The target is a nucleotidyltransferase domain-containing protein from Eubacteriales.

Target sequence: MEFDEVILLEKIIEYIKQKYNPLSIILYGSYANGTNNLNSDFDALVISYDHEQFHDTSFVNDIQLDVFVYPASYFDGEFDCNNLY

Starting nanobody, numbered sequentially along the chain: QVQLVETGGGLVQPGGSLRLSCAASGFTFSKRNMGWARQVPGKGLEWVSYIYTNGNAYYQDSVKGRFTISRDNAKSTVYLQMNSLKPEDTAVYYCATVLPLSRGRLFLLSWGQGTQVTVSS

Here is the predicted structure of the unmutated complex.
Amino acid sequence: MEFDEVILLEKIIEYIKQKYNPLSIILYGSYANGTNNLNSDFDALVISYDHEQFHDTSFVNDIQLDVFVYPASYFDGEFDCNNLY
Amino acid sequence: QVQLVETGGGLVQPGGSLRLSCAASGFTFSKRNMGWARQVPGKGLEWVSYIYTNGNAYYQDSVKGRFTISRDNAKSTVYLQMNSLKPEDTAVYYCATVLPLSRGRLFLLSWGQGTQVTVSS
């Protein structure tokens, strides 16, 4: 195997940590349910301590991001995954 | 602190129109994405429409072409113009602060008490 999925995920998470100073990273889509492949987008909600809202569609090591970033202040100290629709 | 108050609901005949209003307070309205969700009897909550801070608007397929969301930042108010109403539009409508996500998903953060819309002959 030319790619190690664990190493690739670690690089994406490190990119997010470095860029967005996250309070939380919530995965969904193929990476959350284990059906991902090398062509899958990396879908995540990033709750940031200090970054303004942003939609990151960059490539990280040939994986397309589809990451939505929102400041933690929007959540008023509460997050409830049941509010996803 | 966040307060959202929906008005404009009521009873209307099929094919009729209603305009919902949502007065917002307790946050910087012009910096927040806003939306409408509805609770249909016997079903879960579903999003209807949302509008970004820049005015770009999005609609659930079942309402596209019939409903129009708009915002007035000077009045801290969001509106939902509902035309060509159908019995299946009968629901409690909630105004909300929202976060759009990928795959057509919408995260609802805060919402008001709701306003009843009933479409019936």
């Amino acid at each position: 195997m030319e790619f190690d999925e664990v190493i690739l995920l670690e690089k994406i998470i490190e990119y997010i940590k470095q860029k967005y100073n996250p309070l939380s990273i919530i995965l969904y889509g193929s990476y959350a349910n284990g059906t991902n492949n090398l062509n899958s987008d990396f879908d995540a909600l990033v709750i940031s301590y200090d970054h303004e809202q942003f939609h990151d569609t960059s490539f990280v090591n040939d994986i397309q991001l589809d990451v939505f970033v929102y400041p933690a202040s929007y959540f008023d100290g509460e997050f409830d995954c049941n509010n996803l629709y | 602190q966040v307060q959202l108050v929906e008005t404009g609901g009521g009873l209307v005949q099929p094919g009729g129109s209603l305009r919902l209003s949502c007065a917002a307070s307790g946050f910087t309205f012009s910096k927040r994405n806003m939306g409408w969700a509805r609770q249909v009897p016997g079903k879960g909550l579903e999003w209807v429409s949302y509008i970004y801070t820049n005015g770009n608007a999005y609609y659930q397929d079942s309402v596209k072409g019939r409903f129009t969301i708009s915002r007035d930042n000077a009045k801290s108010t969001v509106y939902l113009q509902m035309n060509s109403l159908k019995p299946e539009d009968t629901a409690v409508y909630y105004c909300a602060t929202v976060l759009p996500l990928s795959r057509g998903r919408l995260f609802l953060l805060s919402w008001g008490q709701g306003t009843q819309v009933t479409v019936s002959s």

All structures and binding outcomes here are computed predictions, with no experimental measurement behind them.

## Candidate 1

With p.Phe107Asn and p.Leu108Met in CDR3, predicted affinity falls sharply. In the starting nanobody, Phe107 lies against target Phe79, Asp80, Asn83 and Leu84, while Leu108 touches target Tyr85 and hydrogen-bonds through its backbone to target Asn83. The candidate cannot be placed reliably, but a small, polar asparagine probably suits this largely hydrophobic patch poorly.

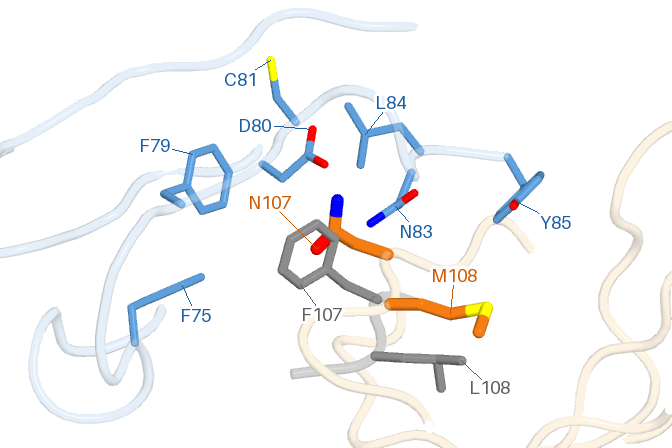
Substitutions p.Phe107Asn and p.Leu108Met near target Phe79, Asn83, Leu84 and Tyr85, with old side chains gray, new ones orange and target residues blue. Throughout, dashed lines are the polar contacts of just the one model drawn; the description keeps to bonds found in a majority of the models.

## Candidate 2

The CDR3 substitutions p.Leu99Lys and p.Gly104Asp rank far lower than the parent sequence, the best design so far. Binder Leu99 nestles among target Tyr70, Tyr74 and Phe75, whereas Gly104 only grazes target Tyr85. No dependable binding mode emerges, possibly because burying lysine's charge among those rings is costly.

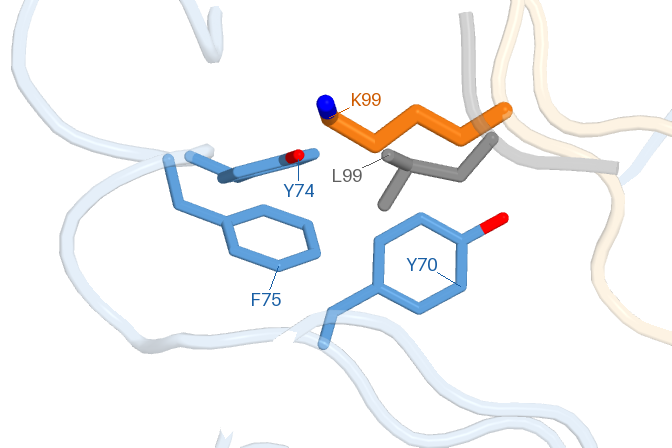
Substitution p.Leu99Lys beside target Tyr70, Tyr74 and Phe75.

## Candidate 3

Together, p.Arg103Ser and p.Leu108Lys are expected to hurt. Serine cannot reproduce the salt bridge from binder Arg103 to target Asp43, and lysine puts a charge where leucine met target Tyr85. Either could matter, and the candidate's placement is too uncertain to tell.

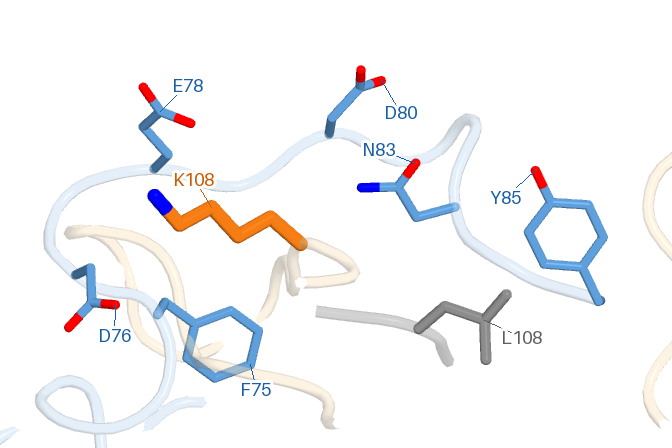
Substitution p.Leu108Lys, overlaid on the parent's pose, near target Asn83 and Tyr85.

## Candidate 4

Combining p.Arg32Tyr with p.Phe107Val ranks lower. In the parent's CDR1, Arg32 rests against target Tyr74 and hydrogen-bonds to its backbone. The new contacts are unresolved, though valine may be too short to span the patch that binder Phe107 covers.

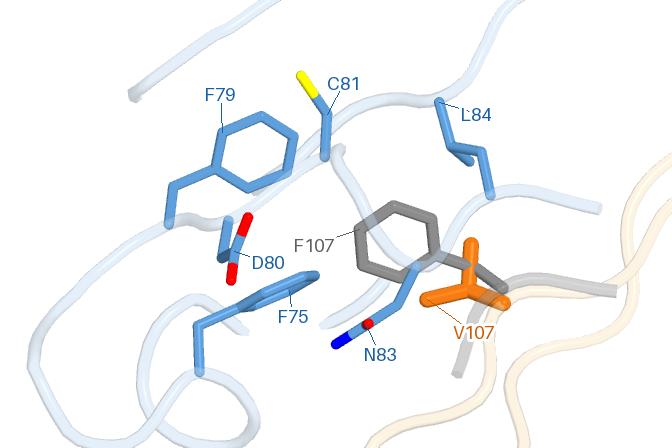
Substitution p.Phe107Val near target Phe79, Asp80, Asn83 and Leu84.

## Candidate 5

The pair p.Pro100Arg and p.Arg105Ser is predicted to destabilize the complex greatly. In the parent's CDR3, Pro100 makes a backbone hydrogen bond to target Tyr70, and Arg105 lies along target Leu84 and Tyr85. No trustworthy pose results. Proline's rigidity may help shape the loop, and serine lacks arginine's reach.

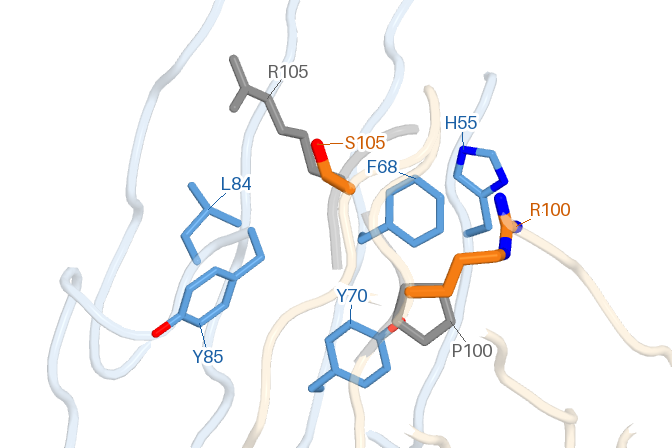
Substitutions p.Pro100Arg and p.Arg105Ser, overlaid on the parent's pose, near target Tyr70, Leu84 and Tyr85.

## Candidate 6

Predicted affinity falls with p.Asn33Asp and p.Phe107Leu. Binder Asn33, in CDR1, only brushes target Gln53 and Tyr70, and aspartate adds a charge there. Leucine keeps position 107 hydrophobic but replaces a flat ring with a branched chain. Without a reliable pose, the cause stays open.

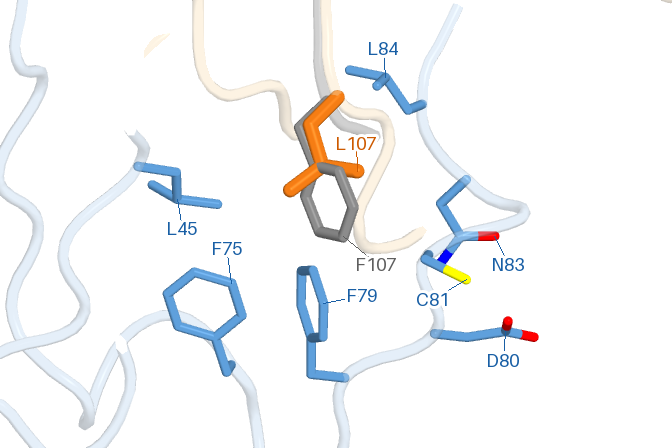
Substitution p.Phe107Leu facing target Phe75, Phe79 and Leu84.

## Candidate 7

Introducing p.Arg103Phe and p.Arg105Lys ranks higher. Binder Phe103 gives up the salt bridge to target Asp43 but still touches that residue, and now also covers target Tyr28 and Gly29. Lys105 keeps arginine's contacts with target Leu84 and Tyr85, and binder Ser102 gains a hydrogen bond to target Asp66. Broader packing may outweigh the lost charge pair. This becomes the parent sequence.

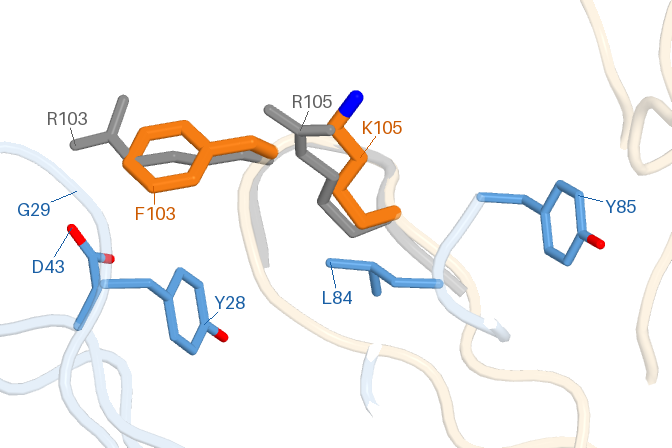
Substitutions p.Arg103Phe and p.Arg105Lys with target Tyr28, Gly29, Asp43, Leu84 and Tyr85.

## Candidate 8

A candidate carrying p.Arg32Tyr and p.Ser102Ile ranks far lower. Binder Arg32 contacts target Tyr74, while Ser102, in CDR3, hydrogen-bonds to target Tyr28, Asp43 and Asp66. The model finds no convincing arrangement, perhaps because bulky isoleucine crowds this polar site.

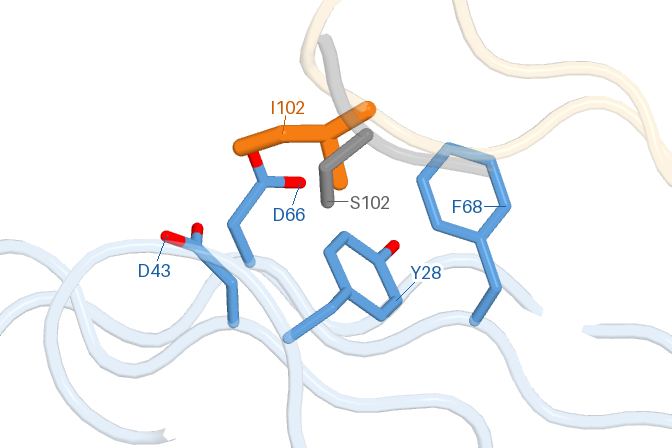
Substitution p.Ser102Ile among target Tyr28, Asp43, Asp66 and Phe68.

## Candidate 9

With p.Ser102Gly and p.Phe107Met, predicted affinity rises. Binder Gly102 keeps only the backbone hydrogen bond to target Tyr28, and Met107 retains only target Phe79 from phenylalanine's broad patch. These thinner contacts do not explain the gain, although glycine might let the loop settle with less strain. Both substitutions enter the parent sequence.

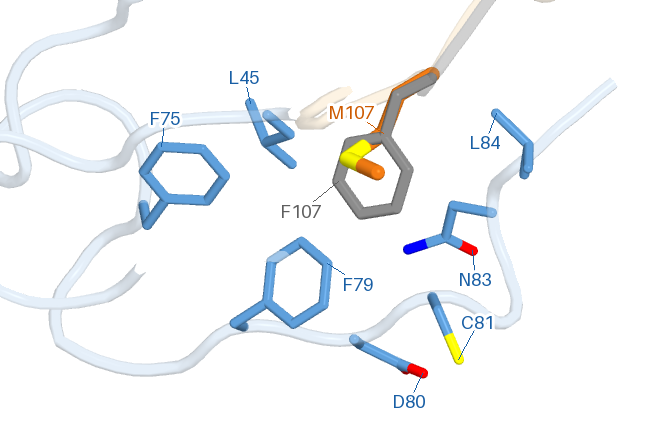
Substitution p.Phe107Met near target Phe75, Phe79 and Leu84.

## Candidate 10

The substitutions p.Arg32Leu and p.Pro100Val are expected to hurt badly. They replace the binder residues that meet target Tyr74 and Tyr70, respectively, and leave the pose undetermined. Valine could in principle keep proline's backbone hydrogen bond, so lost loop rigidity is one possible explanation.

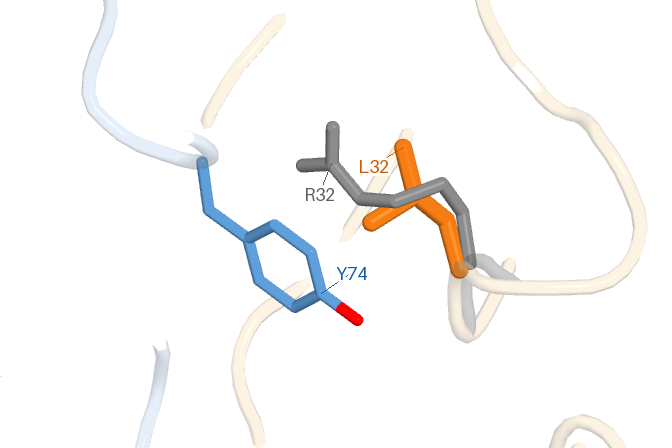
Substitution p.Arg32Leu, overlaid on the parent's pose, beside target Tyr74.

## Candidate 11

Pairing p.Asn33Thr with p.Gly102Leu makes predicted affinity fall steeply. In this parent, Asn33 hydrogen-bonds to target Gln53, and Gly102 bonds through its backbone to target Tyr28. The candidate's position is uncertain, but the result echoes isoleucine at 102 and suggests that bulk is unwelcome there.

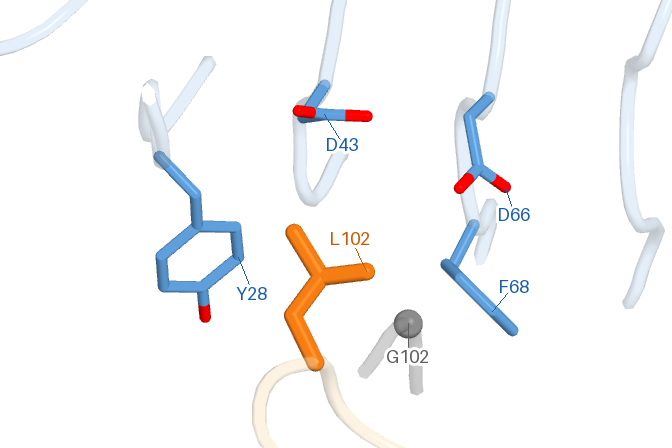
Substitution p.Gly102Leu near target Tyr28, Asp43, Asp66 and Phe68.

## Candidate 12

Making p.Lys31Gln in CDR1 and p.Ser110Arg in CDR3 ranks far lower. Binder Gln31 preserves the backbone hydrogen bond to target Tyr74, and Arg110 forms a salt bridge with target Asp76 where serine had no lasting contact. The contacts do not account for the drop: a new salt bridge is no guarantee of improvement.

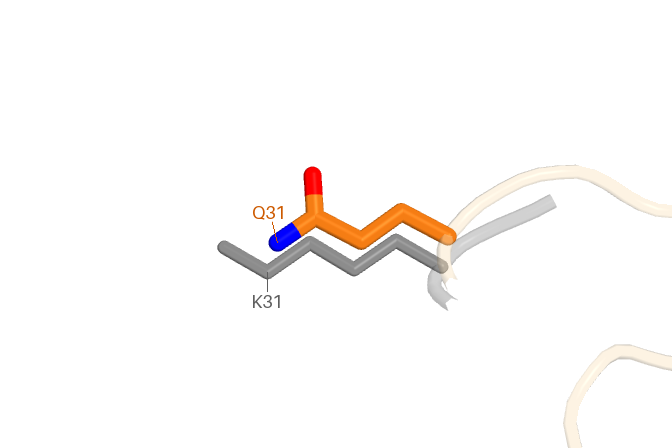
Substitution p.Lys31Gln, with no target residue close enough to draw.

## Candidate 13

Together, p.Phe103Pro, p.Gly104Arg and p.Leu108Phe are predicted to destabilize the complex severely. Proline removes the binder ring covering target Tyr28, Gly29 and Asp43 and may distort the loop. Arginine replaces a glycine that scarcely reaches target Tyr85, and phenylalanine adds bulk beside that same tyrosine. No credible pose is available to separate these effects.

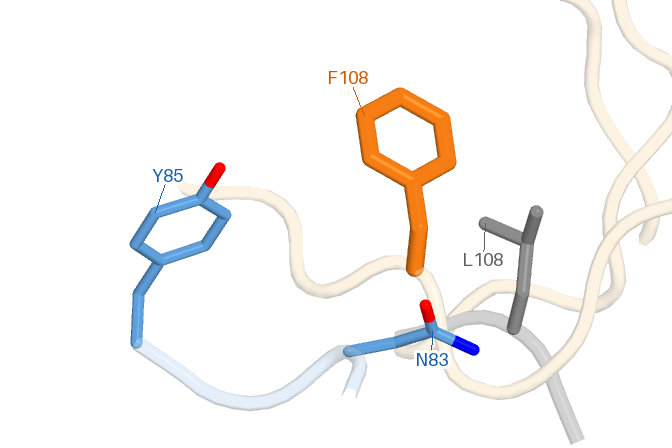
Substitution p.Leu108Phe beside target Asn83 and Tyr85.

## Candidate 14

The CDR3 pair p.Leu106Met and p.Ser110Asp ranks lower. Binder Met106 keeps the backbone-to-backbone hydrogen bond with target Tyr85, Asp110 makes no persistent contact, and Met107 gains contact with target Leu84. The contacts leave the decline unexplained, though added negative charge may be unfavorable against this acidic target.

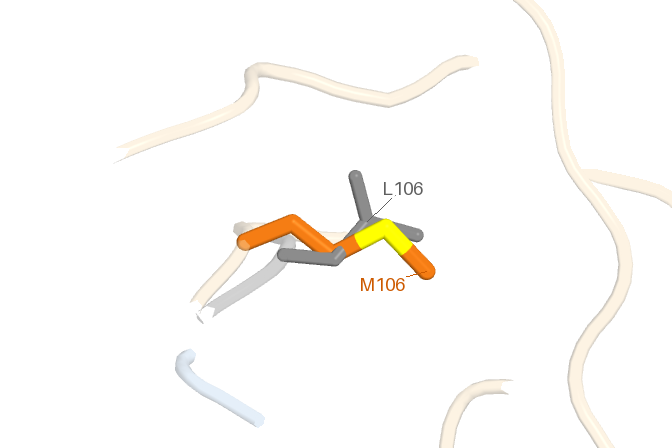
Substitution p.Leu106Met, with no target residue near enough to show.

## Candidate 15

Predicted affinity falls heavily with p.Pro100Asp and p.Leu101Phe. In the parent's CDR3, Pro100 bonds to target Tyr70 and Leu101 fits against target Leu45 and Phe68. The candidate has no well-defined pose. A larger ring may overfill leucine's site, and losing proline may again loosen the loop.

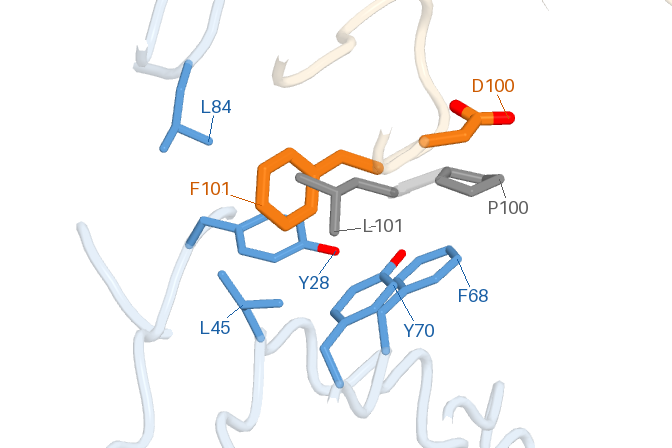
Substitutions p.Pro100Asp and p.Leu101Phe near target Leu45, Phe68 and Tyr70.

## Candidate 16

The combination of p.Tyr52Val, p.Gly104Arg and p.Met107Tyr is predicted to stabilize the complex. Binder Tyr107 spreads across target Phe75, Phe79, Asp80, Asn83 and Leu84 and hydrogen-bonds to the Asp80 backbone. Binder framework residue Trp47 also gains contact with target Tyr85. Position 52, in CDR2, still has no steady contact, and Arg104 only skims Tyr85. Tyrosine, offering both a ring and a hydroxyl, is the likeliest contributor, though it is not tested alone. All three substitutions join the parent sequence.

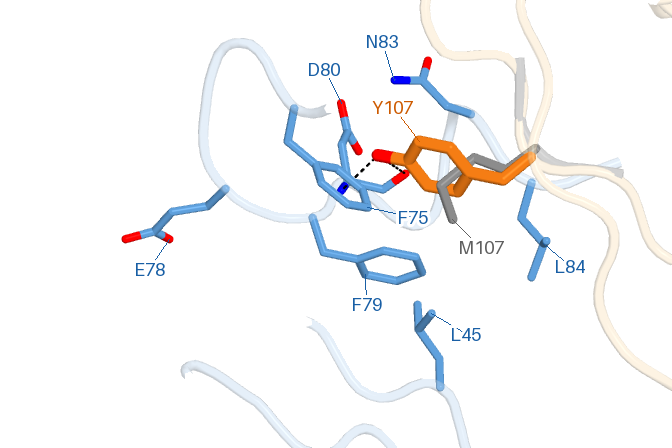
Substitution p.Met107Tyr among target Phe75, Phe79, Asp80, Asn83 and Leu84.

## Candidate 17

Restoring starting residues through p.Gly102Ser, p.Lys105Arg and p.Tyr107Phe ranks far lower. Binder Ser102 regains hydrogen bonds to target Tyr28, Asp43 and Asp66, and Arg105 reaches target Tyr85 as well as Leu84. Phe107 picks up target Cys81 but loses Phe75 and the hydrogen bond to Asp80. Those losses may matter, and serine's bonds may not repay the cost of stripping water from the aspartates.

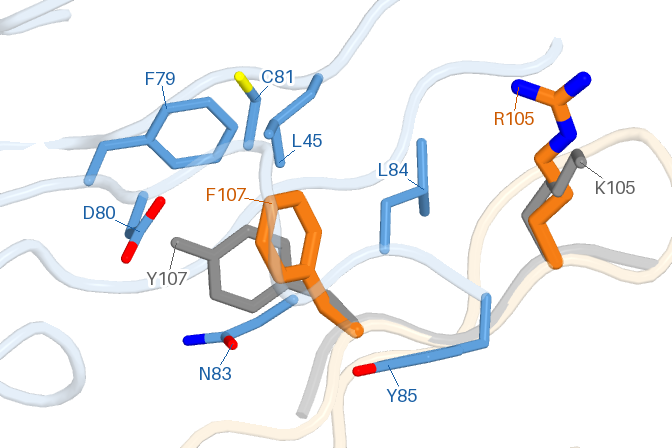
Substitutions p.Tyr107Phe and p.Lys105Arg near target Phe79, Asp80, Leu84 and Tyr85.

## Candidate 18

The CDR3 substitutions p.Gly102Arg, p.Phe103Asn and p.Leu109Gly are expected to hurt greatly. Binder Arg102 forms salt bridges with target Asp43 and Asp66, and Tyr107 gains a hydrogen bond to target Asn83. However, position 103 loses its hold on target Tyr28, Gly29 and Asp43, position 109 loses target Tyr74 and Phe75, and binder Trp47 leaves target Tyr85. The polar gains apparently cannot replace so much packing.

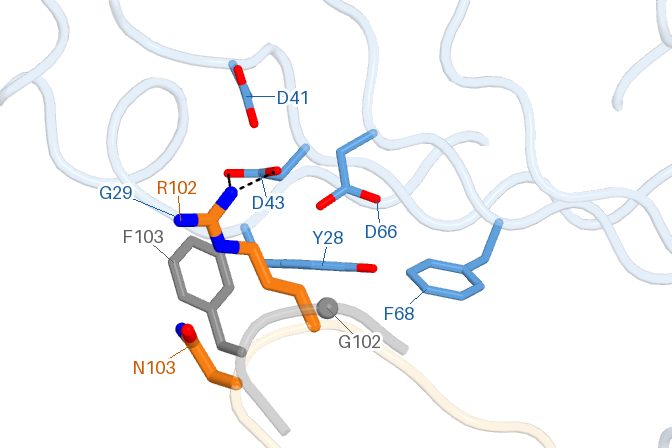
Substitutions p.Gly102Arg and p.Phe103Asn near target Tyr28, Gly29, Asp43 and Asp66.

## The overall design

Candidate 16 is the best design, carrying p.Tyr52Val, p.Ser102Gly, p.Arg103Phe, p.Gly104Arg, p.Arg105Lys and p.Phe107Tyr relative to the start. It ranks far higher than the starting nanobody, and its predicted interface is moderately confident.

Final sequence: QVQLVETGGGLVQPGGSLRLSCAASGFTFSKRNMGWARQVPGKGLEWVSYIVTNGNAYYQDSVKGRFTISRDNAKSTVYLQMNSLKPEDTAVYYCATVLPLGFRKLYLLSWGQGTQVTVSS

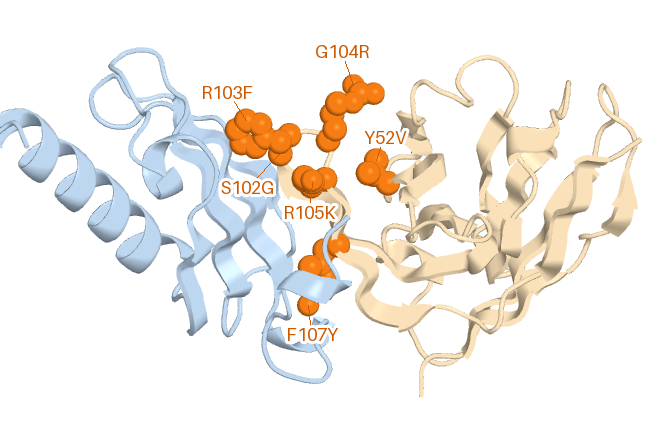
The final complex, with the target pale blue, the binder pale orange and side chains that differ from the start as orange spheres.

## What this target wants

Because substitutions always come in groups, each positional preference is an inference. The predictions favor an interface carried mainly by hydrophobic and aromatic CDR3 side chains. Binder Leu99 and Leu109 meet target Tyr74 and Phe75, Leu101 meets target Leu45 and Phe68, and Phe103 covers target Tyr28, Gly29 and Asp43. At binder position 107, tyrosine is favored, covering the patch around target Phe79 while bonding to the Asp80 backbone.

They also favor keeping binder Pro100 and Gly102, whose backbones bond to target Tyr70 and Tyr28, and Leu106 and Leu108, whose backbones pair with target Tyr85 and Asn83. Binder Lys105 supplies a long side chain against target Leu84. Support comes from binder Lys31 and Arg32 at target Tyr74, Asn33 at target Gln53, and framework Leu45 and Trp47 at target Tyr85.

The predictions disfavor replacing binder Pro100, adding bulk at 101 or 102, putting charge at 99, 108 or 110, and using short or branched side chains at 107. Although the target is acidic, they favor preserving close packing over trading it for salt bridges.